# Design review: an antibody Fv against a bacterial tautomerase

The target, a bacterial tautomerase enzyme: MPIQVIASEGVLSASAEQEIFTKLTDLLLELNGLSKSTFMKPNVIGEITIIPKGRTFSGGKPTAIVIFELKVPSIVLPTRDLQLAWIQRATEIVLEAASGTISKDRIWGNVTYAVDGLWGINGHAYTNSEIGAVLAGQAAPY

The starting antibody Fv: VH: QITLKESGPTLVKPTQTLTLTCTVSGFSLTKYNVNWIRQPPGKALEWLGVIFYFDLKVYNAAFMSRLTITKDNSKNQVVLTMNNMDPVDTATYYCAREELSLQHTFIKYWGQGTLVTVSS VL: DIQMTQSPSSLSASVGDRVTITCKASQDIQIFLAWYQQKPGKAPKLLIYDASNRATGVPDRFSGSGYGTDFTFTISSLQPEDIATYFCQQNKYFPRTFGQGTKLEIK

Co-folded model of the target and the binder:
């Protein structure tokens, strides 16, 4: 489950980058009741992309921004209450880590859901049912 | 033991403001969402809104213009305020706590409810 | 808003009968449906969550099934204490919405 952060140069320090991914990973697992899942925790992966000054835009104008993107199977954050919690709390994590370099209205987030049966882990294309069975302790991971 | 208890006036005149307090015990309002739901006599339940443990509020659009939900974590209280009451607002009002399963939240613990009658 | 339509609105059955109540959502809610029992003057009691999971302490004669838009609640062998109104509730979207209820009586 990739957590991808795109940030303008100068918004996040190197320590802030580490802090964000630790807190976003913990948040995602907490919201889904997976904080103790030995299967899911290592499968929350992340990357950061830093964009040079003057190459990020809002309304077509050069603007410092942060975007956080999440790609998950549809059994993760499956209801509106969890989706609201993810967006608001992930935004606050980014805002705090930025330490005043950016205002809240320049932070965007989105979530993309994978088509059922196309979640690849260890070379296996998992269905939602297969992931659910592993999480419930009813099957071993492939 | 998880409990929720609604308290407040049982009779309100039309146009007045209703204030109901949900007092909770056995859990922290910093960890669980609390919903307000009402049931007009002999009718279906109507969801009014929720306050999240991190203070986000979501209201039913049908009531949003006159509805406020607040909480005081230290007093274990969630407060419903509804302005401009009308006889059609006569209902039993419930507060209810969500429970987290592995992948979802759902309403599990209900208060006993309090009947609020709106009449002249 | 997601409309929840229950059928039937009322039902009369004998002790020992199998009772089936249906609930239809106006759009896909996956598994995020709960069933409640409500006795007169009492708060609702959760019986089933996530379409098919019995809540703690609920007798195994109560069951639920379904996915997407069509859901079924079953009492396998009706008992006298099961006289109540039963209703479904979706919790995938806001506002949370309830079925109109099914009033269950013993013949």

Binder residues carry H: for the heavy chain or L: for the light chain, and target residues have no prefix. Numbering is sequential along each chain, rather than by an antibody scheme. All structures and binding effects described here are computed, and none has been measured.

The starting design covers a target loop at P78 and T79 and the helix that follows, from R80 to R89. The acidic D81 is a focal point: it forms a salt bridge with L:R96, accepts a hydrogen bond from H:T105, and lies against H:F52 and L:F94, with the like-charged H:E98 nearby. L:F32, L:K92 and H:H104 meet the loop, while H:Y53, H:F54 and H:L56 lie farther along the helix.

## 1. L:R96K

Replacing arginine with lysine in CDR-L3 is predicted to be tolerated, with no clear gain or loss. Both side chains are positively charged, and both form a salt bridge with D81, so in this setting lysine appears able to stand in for arginine. The starting design remains the current lead.

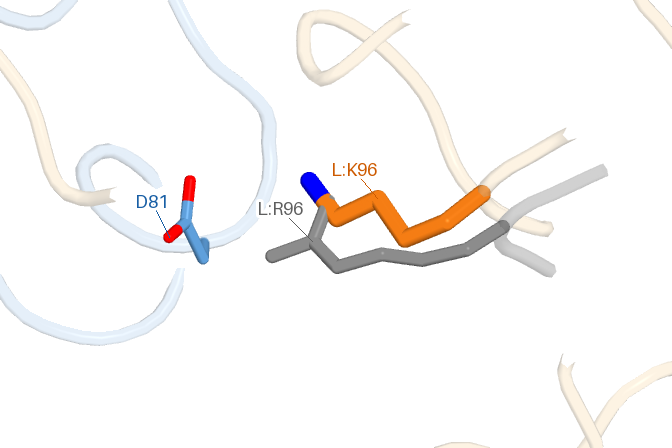
L:R96K beside target D81, with the old side chain in gray, the new one in orange and the target residue in blue. Here and below, any dashes link polar atoms that lie close in one sampled model; the text follows the consensus of the predictions, so the two can differ.

## 2. H:F54Q

Glutamine at this CDR-H2 position scores far below the current lead. The phenylalanine rests on the helix at A85, Q88 and R89, whereas the variant cannot be placed reliably on the target. A broad ring can cover alanine and the carbon stems of long polar side chains, which a flexible amide probably does poorly. H:F54 stays.

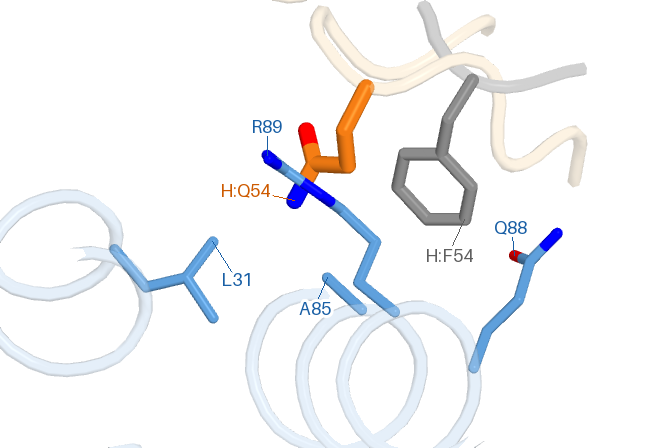
H:F54Q with target residues L31, A85, Q88 and R89.

## 3. L:K92L

This CDR-L3 mutation is expected to reduce affinity. L:K92 donates a hydrogen bond to the backbone of P78, and its own backbone pairs with that of R80. With leucine, no dependable binding arrangement emerges. Leucine has no side-chain donor, so losing the link to P78 is a plausible cause. The lysine is retained.

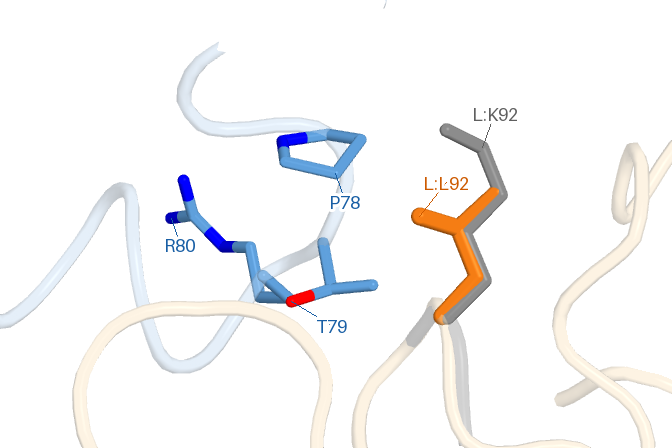
L:K92L, with the variant laid onto the earlier design's pose, near target P78, T79 and R80.

## 4. H:T105Y

Tyrosine at this CDR-H3 position scores level with the current lead. The threonine's hydrogen bond to D81 gives way to packing against D81 and L82. The added surface contact may roughly repay the lost polar one, and the mutation is not carried forward.

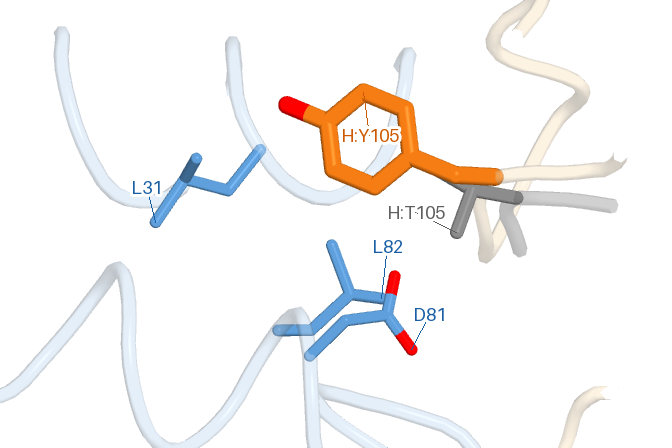
H:T105Y with target residues L31, D81 and L82.

## 5. H:V58L

Lengthening this CDR-H2 side chain is predicted to be advantageous. Valine only grazes L84, while leucine, one carbon larger, settles against it. The extra reach probably completes a hydrophobic contact on the helix.

Other residues adjust too. H:F54 gains contact with L84 and a backbone hydrogen bond to Q88, H:L102 meets G33, and H:L56 loses contact with Q88, so the benefit may be partly indirect. This variant becomes the current lead.

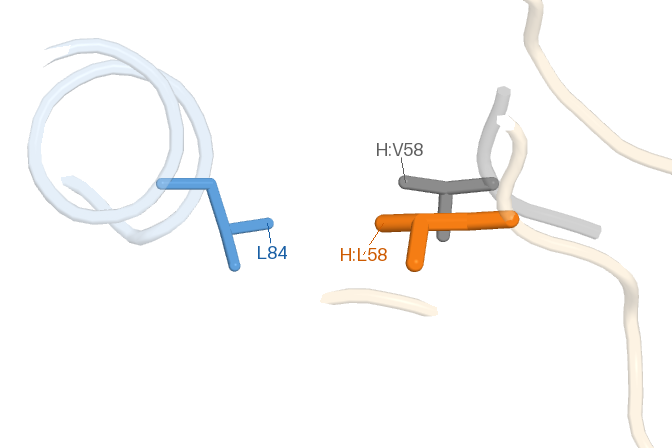
H:V58L beside target L84.

## 6. H:Q103G

Removing this CDR-H3 side chain is expected to enhance affinity. In the current lead, glutamine lies against N32 and P78 and forms a hydrogen bond with the backbone of I75. Glycine makes only glancing contact with L31, N32, G33 and L82.

Direct contacts alone do not explain the gain. Glycine may relieve crowding, or permit a loop conformation that is costly for other residues. The current lead now carries H:V58L + H:Q103G.

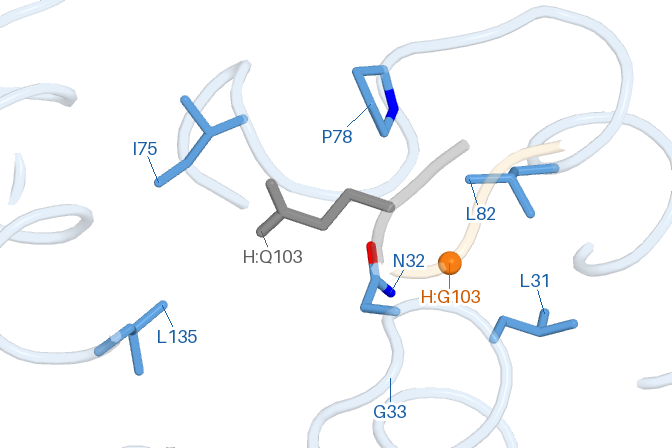
H:Q103G among target residues L31, N32, G33, I75, P78, L82 and L135.

## 7. H:Y53H

Histidine in place of this CDR-H2 tyrosine is predicted to be severely damaging. H:Y53 lies along R89 and forms a hydrogen bond with it, but the variant has no trustworthy pose. Histidine is also aromatic and polar, yet it is shorter and may not reach as far as the tyrosine hydroxyl. The mutation is dropped.

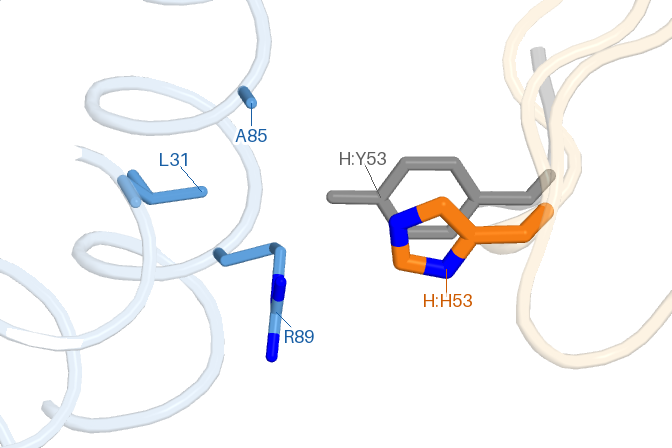
H:Y53H with target residues L31, A85 and R89.

## 8. L:Y93D

Aspartate at this CDR-L3 position leaves predicted affinity about the same. Tyrosine just brushes R80, whereas aspartate makes fuller contact with it, and elsewhere H:F52 loses contact with L84. Although the charges are complementary, no salt bridge to R80 is modelled, which may be why nothing is gained. The current lead is unchanged.

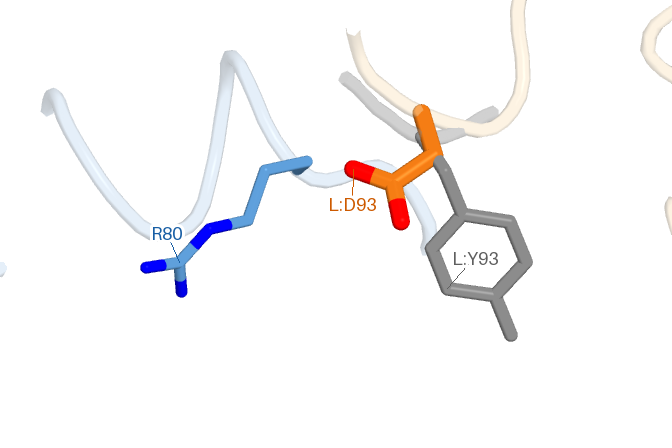
L:Y93D beside target R80.

## 9. L:R96K

The lysine mutation, now made on the H:V58L + H:Q103G background, scores far below the current lead. The salt bridge to D81 is present before and after, so the contacts do not account for the drop.

One possibility is that this background depends more on the reach and geometry of arginine than the starting design does. The contrast with variant 1 shows that tolerance in one design need not transfer to its descendants. L:R96 stays.

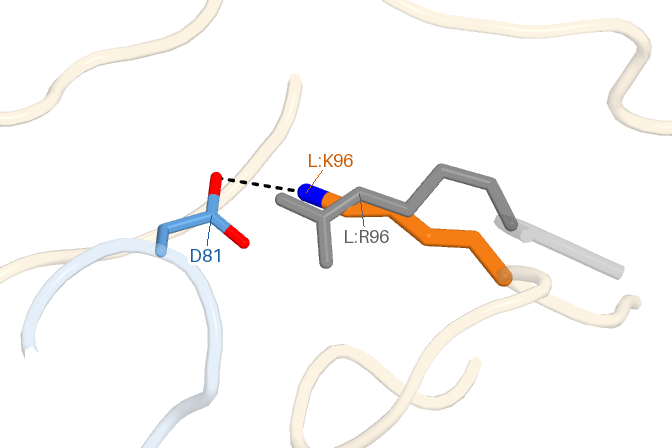
L:R96K with target residue D81.

## 10. H:G103M

Methionine at this CDR-H3 position is expected to reduce affinity. Glycine's light contacts with L31, N32, G33 and L82 are replaced by methionine's contacts with L34 and L135, and the binder adopts a different pose. These hydrophobic partners suit methionine, but the rearrangement suggests that its bulk does not fit the previous pose. Glycine is kept.

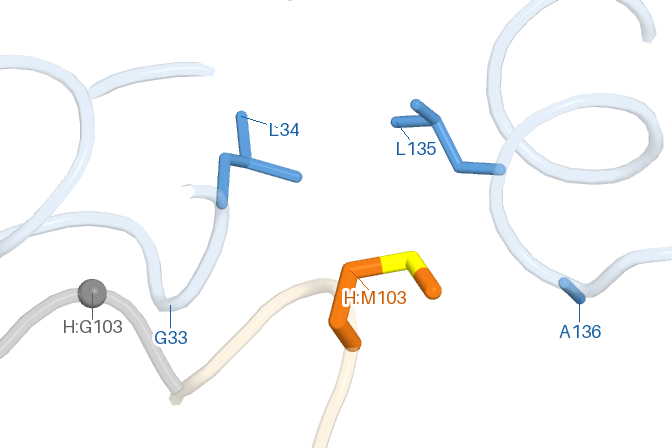
H:G103M, with the old binder laid onto the new pose, near target G33, L34, L135 and A136.

## 11. H:T105Y

On the H:V58L + H:Q103G background, this tyrosine mutation is predicted to be damaging. As in variant 4, it trades the hydrogen bond to D81 for packing against D81 and L82. This time H:F54 also loses the L84 contact that arrives with H:V58L, which may tip an even exchange into a loss. The current lead keeps its threonine.

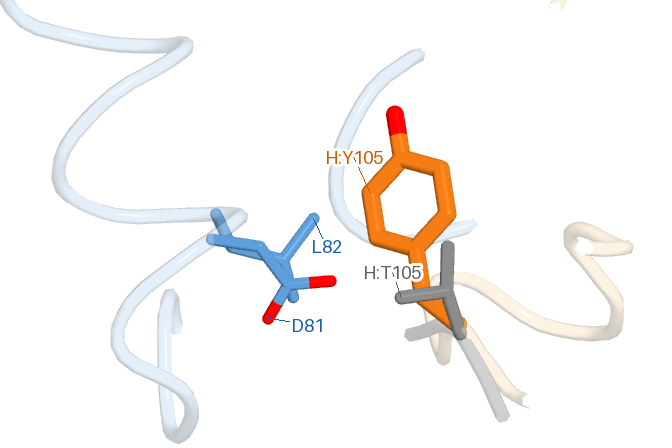
H:T105Y beside target D81 and L82.

## 12. L:F94L

Leucine at this CDR-L3 position scores above the current lead. Phenylalanine spans R80, D81 and L84, while the smaller leucine contacts only D81, and the pose shifts. H:F52 leaves L84 for L31 and A85, and H:Y53 gives up both its packing and its hydrogen bond with R89, forming a hydrogen bond with E30 instead.

The likely benefit lies in this resettling: less bulk in the light chain may let CDR-H2 engage the helix bearing E30 and L31. The current lead becomes H:V58L + H:Q103G + L:F94L.

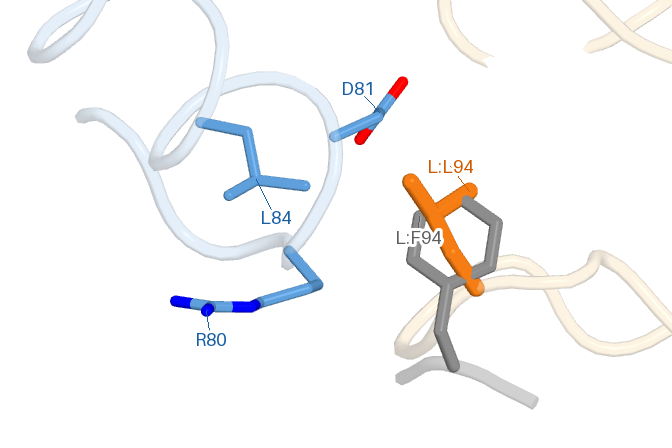
L:F94L with target residues R80, D81 and L84.

## 13. L:R96S

Serine at this CDR-L3 position is expected to reduce affinity sharply. The salt bridge to D81 disappears, serine finds no lasting partner on the target, and the binder sits differently. A short, neutral side chain may also leave the repulsion between H:E98 and D81 uncompensated. Together with variant 9, this suggests that both the charge and the shape of arginine matter. L:R96 is retained.

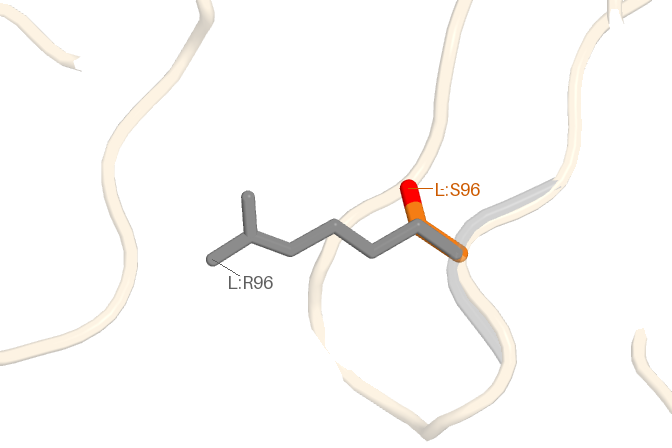
L:R96S, with the old binder laid onto the new pose and no target residue close enough to be drawn.

## 14. H:G103E

The glutamate variant scores below the current lead. In the lead's shifted pose, H:G103 forms a backbone-to-backbone hydrogen bond with N32, and glutamate exchanges this for contact with I75. Glutamine, methionine and glutamate differ in chemistry but all trail glycine, which points to size or backbone freedom more than to charge. Glycine stays.

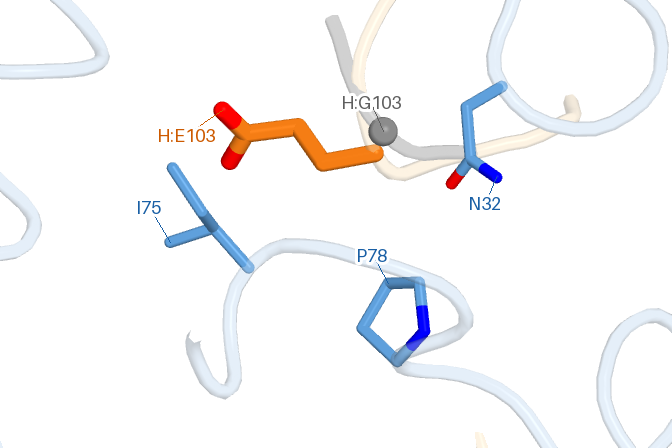
H:G103E with target residues N32, I75 and P78.

## 15. L:A55F

Phenylalanine at this CDR-L2 position is predicted to be tolerated, without benefit. Neither residue makes persistent contact with the target. In CDR-H3, H:L102 gains a backbone-to-backbone hydrogen bond with N32, while H:L100 loses contact with G33 and H:H104 with P78. These indirect changes may cancel out, and the mutation is not adopted.

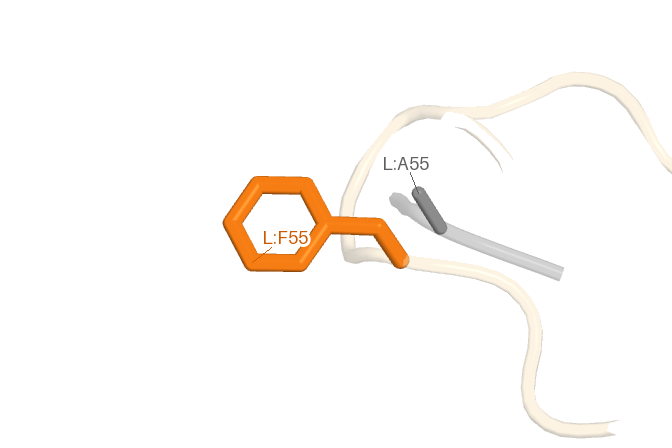
L:A55F, with no target residue near enough to be drawn.

## 16. L:F32Y

Adding a hydroxyl to this CDR-L1 ring has no appreciable effect on predicted affinity. Tyrosine covers P78 and T79 just as phenylalanine does, and gains no hydrogen bond to the target. The ring seems to supply what matters, consistent with the common pairing of aromatic faces with proline. The current lead keeps L:F32.

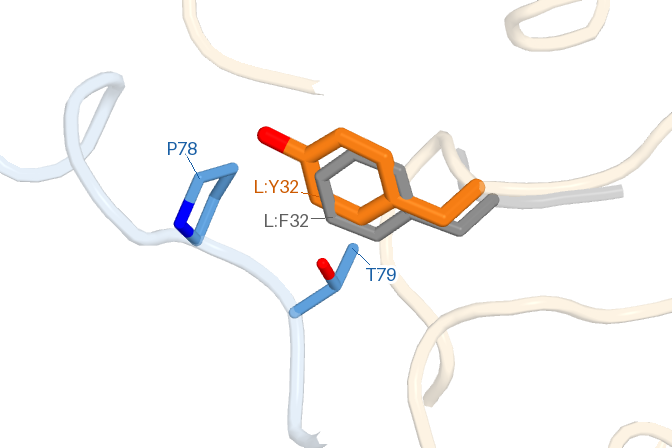
L:F32Y beside target P78 and T79.

## 17. H:L102V

Shortening this CDR-H3 side chain gives a variant that scores on a par with the current lead. Leucine reaches both L135 and A136, while valine holds only L135. The A136 contact therefore appears to contribute little. The mutation is not carried forward.

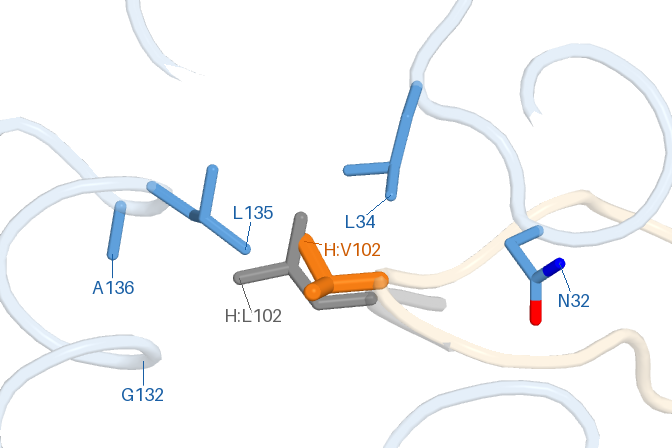
H:L102V with target residues N32, L34, G132, L135 and A136.

## The final design

The best design overall is variant 12, H:V58L + H:Q103G + L:F94L. It scores far above the starting design, and its interface is predicted with confidence.

Its sequence: VH: QITLKESGPTLVKPTQTLTLTCTVSGFSLTKYNVNWIRQPPGKALEWLGVIFYFDLKLYNAAFMSRLTITKDNSKNQVVLTMNNMDPVDTATYYCAREELSLGHTFIKYWGQGTLVTVSS VL: DIQMTQSPSSLSASVGDRVTITCKASQDIQIFLAWYQQKPGKAPKLLIYDASNRATGVPDRFSGSGYGTDFTFTISSLQPEDIATYFCQQNKYLPRTFGQGTKLEIK

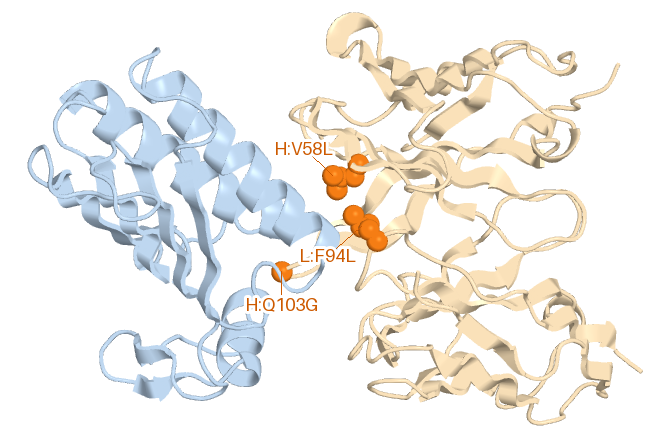
The whole final complex, with the target in pale blue, the binder in pale orange and the side chains that differ from the start as orange spheres.

## What this target wants from a binder

The predictions favor a polar anchor surrounded by aromatic and aliphatic contacts. The anchor is L:R96, paired with D81, alongside L:K92, which hydrogen-bonds to the backbone at P78 and R80. Either phenylalanine or tyrosine at L:32 serves to cover P78 and T79.

On the helices, the predictions favor large aromatics in CDR-H2. In the final design, H:F52 meets L31, D81 and A85, H:Y53 bonds to E30, and H:F54 lies against L27, L31 and R89. The evidence for keeping H:Y53 and H:F54 predates the pose shift, and H:F52 is untested. Leucine is preferred to valine at H:58, where it reaches L84, and to phenylalanine at L:94, where less bulk appears to help.

In CDR-H3, glycine is favored at H:103, with its backbone against N32. Threonine is the safer choice at H:105, and either leucine or valine at H:102 can meet L135.

The predictions argue against long side chains at H:103, smaller polar replacements for H:Y53 or H:F54, leucine at L:92, and serine or lysine at L:96. They also favor rechecking any tolerated mutation near D81 whenever the lead changes, since L:R96K and H:T105Y are both neutral in the starting design and costly in a later one.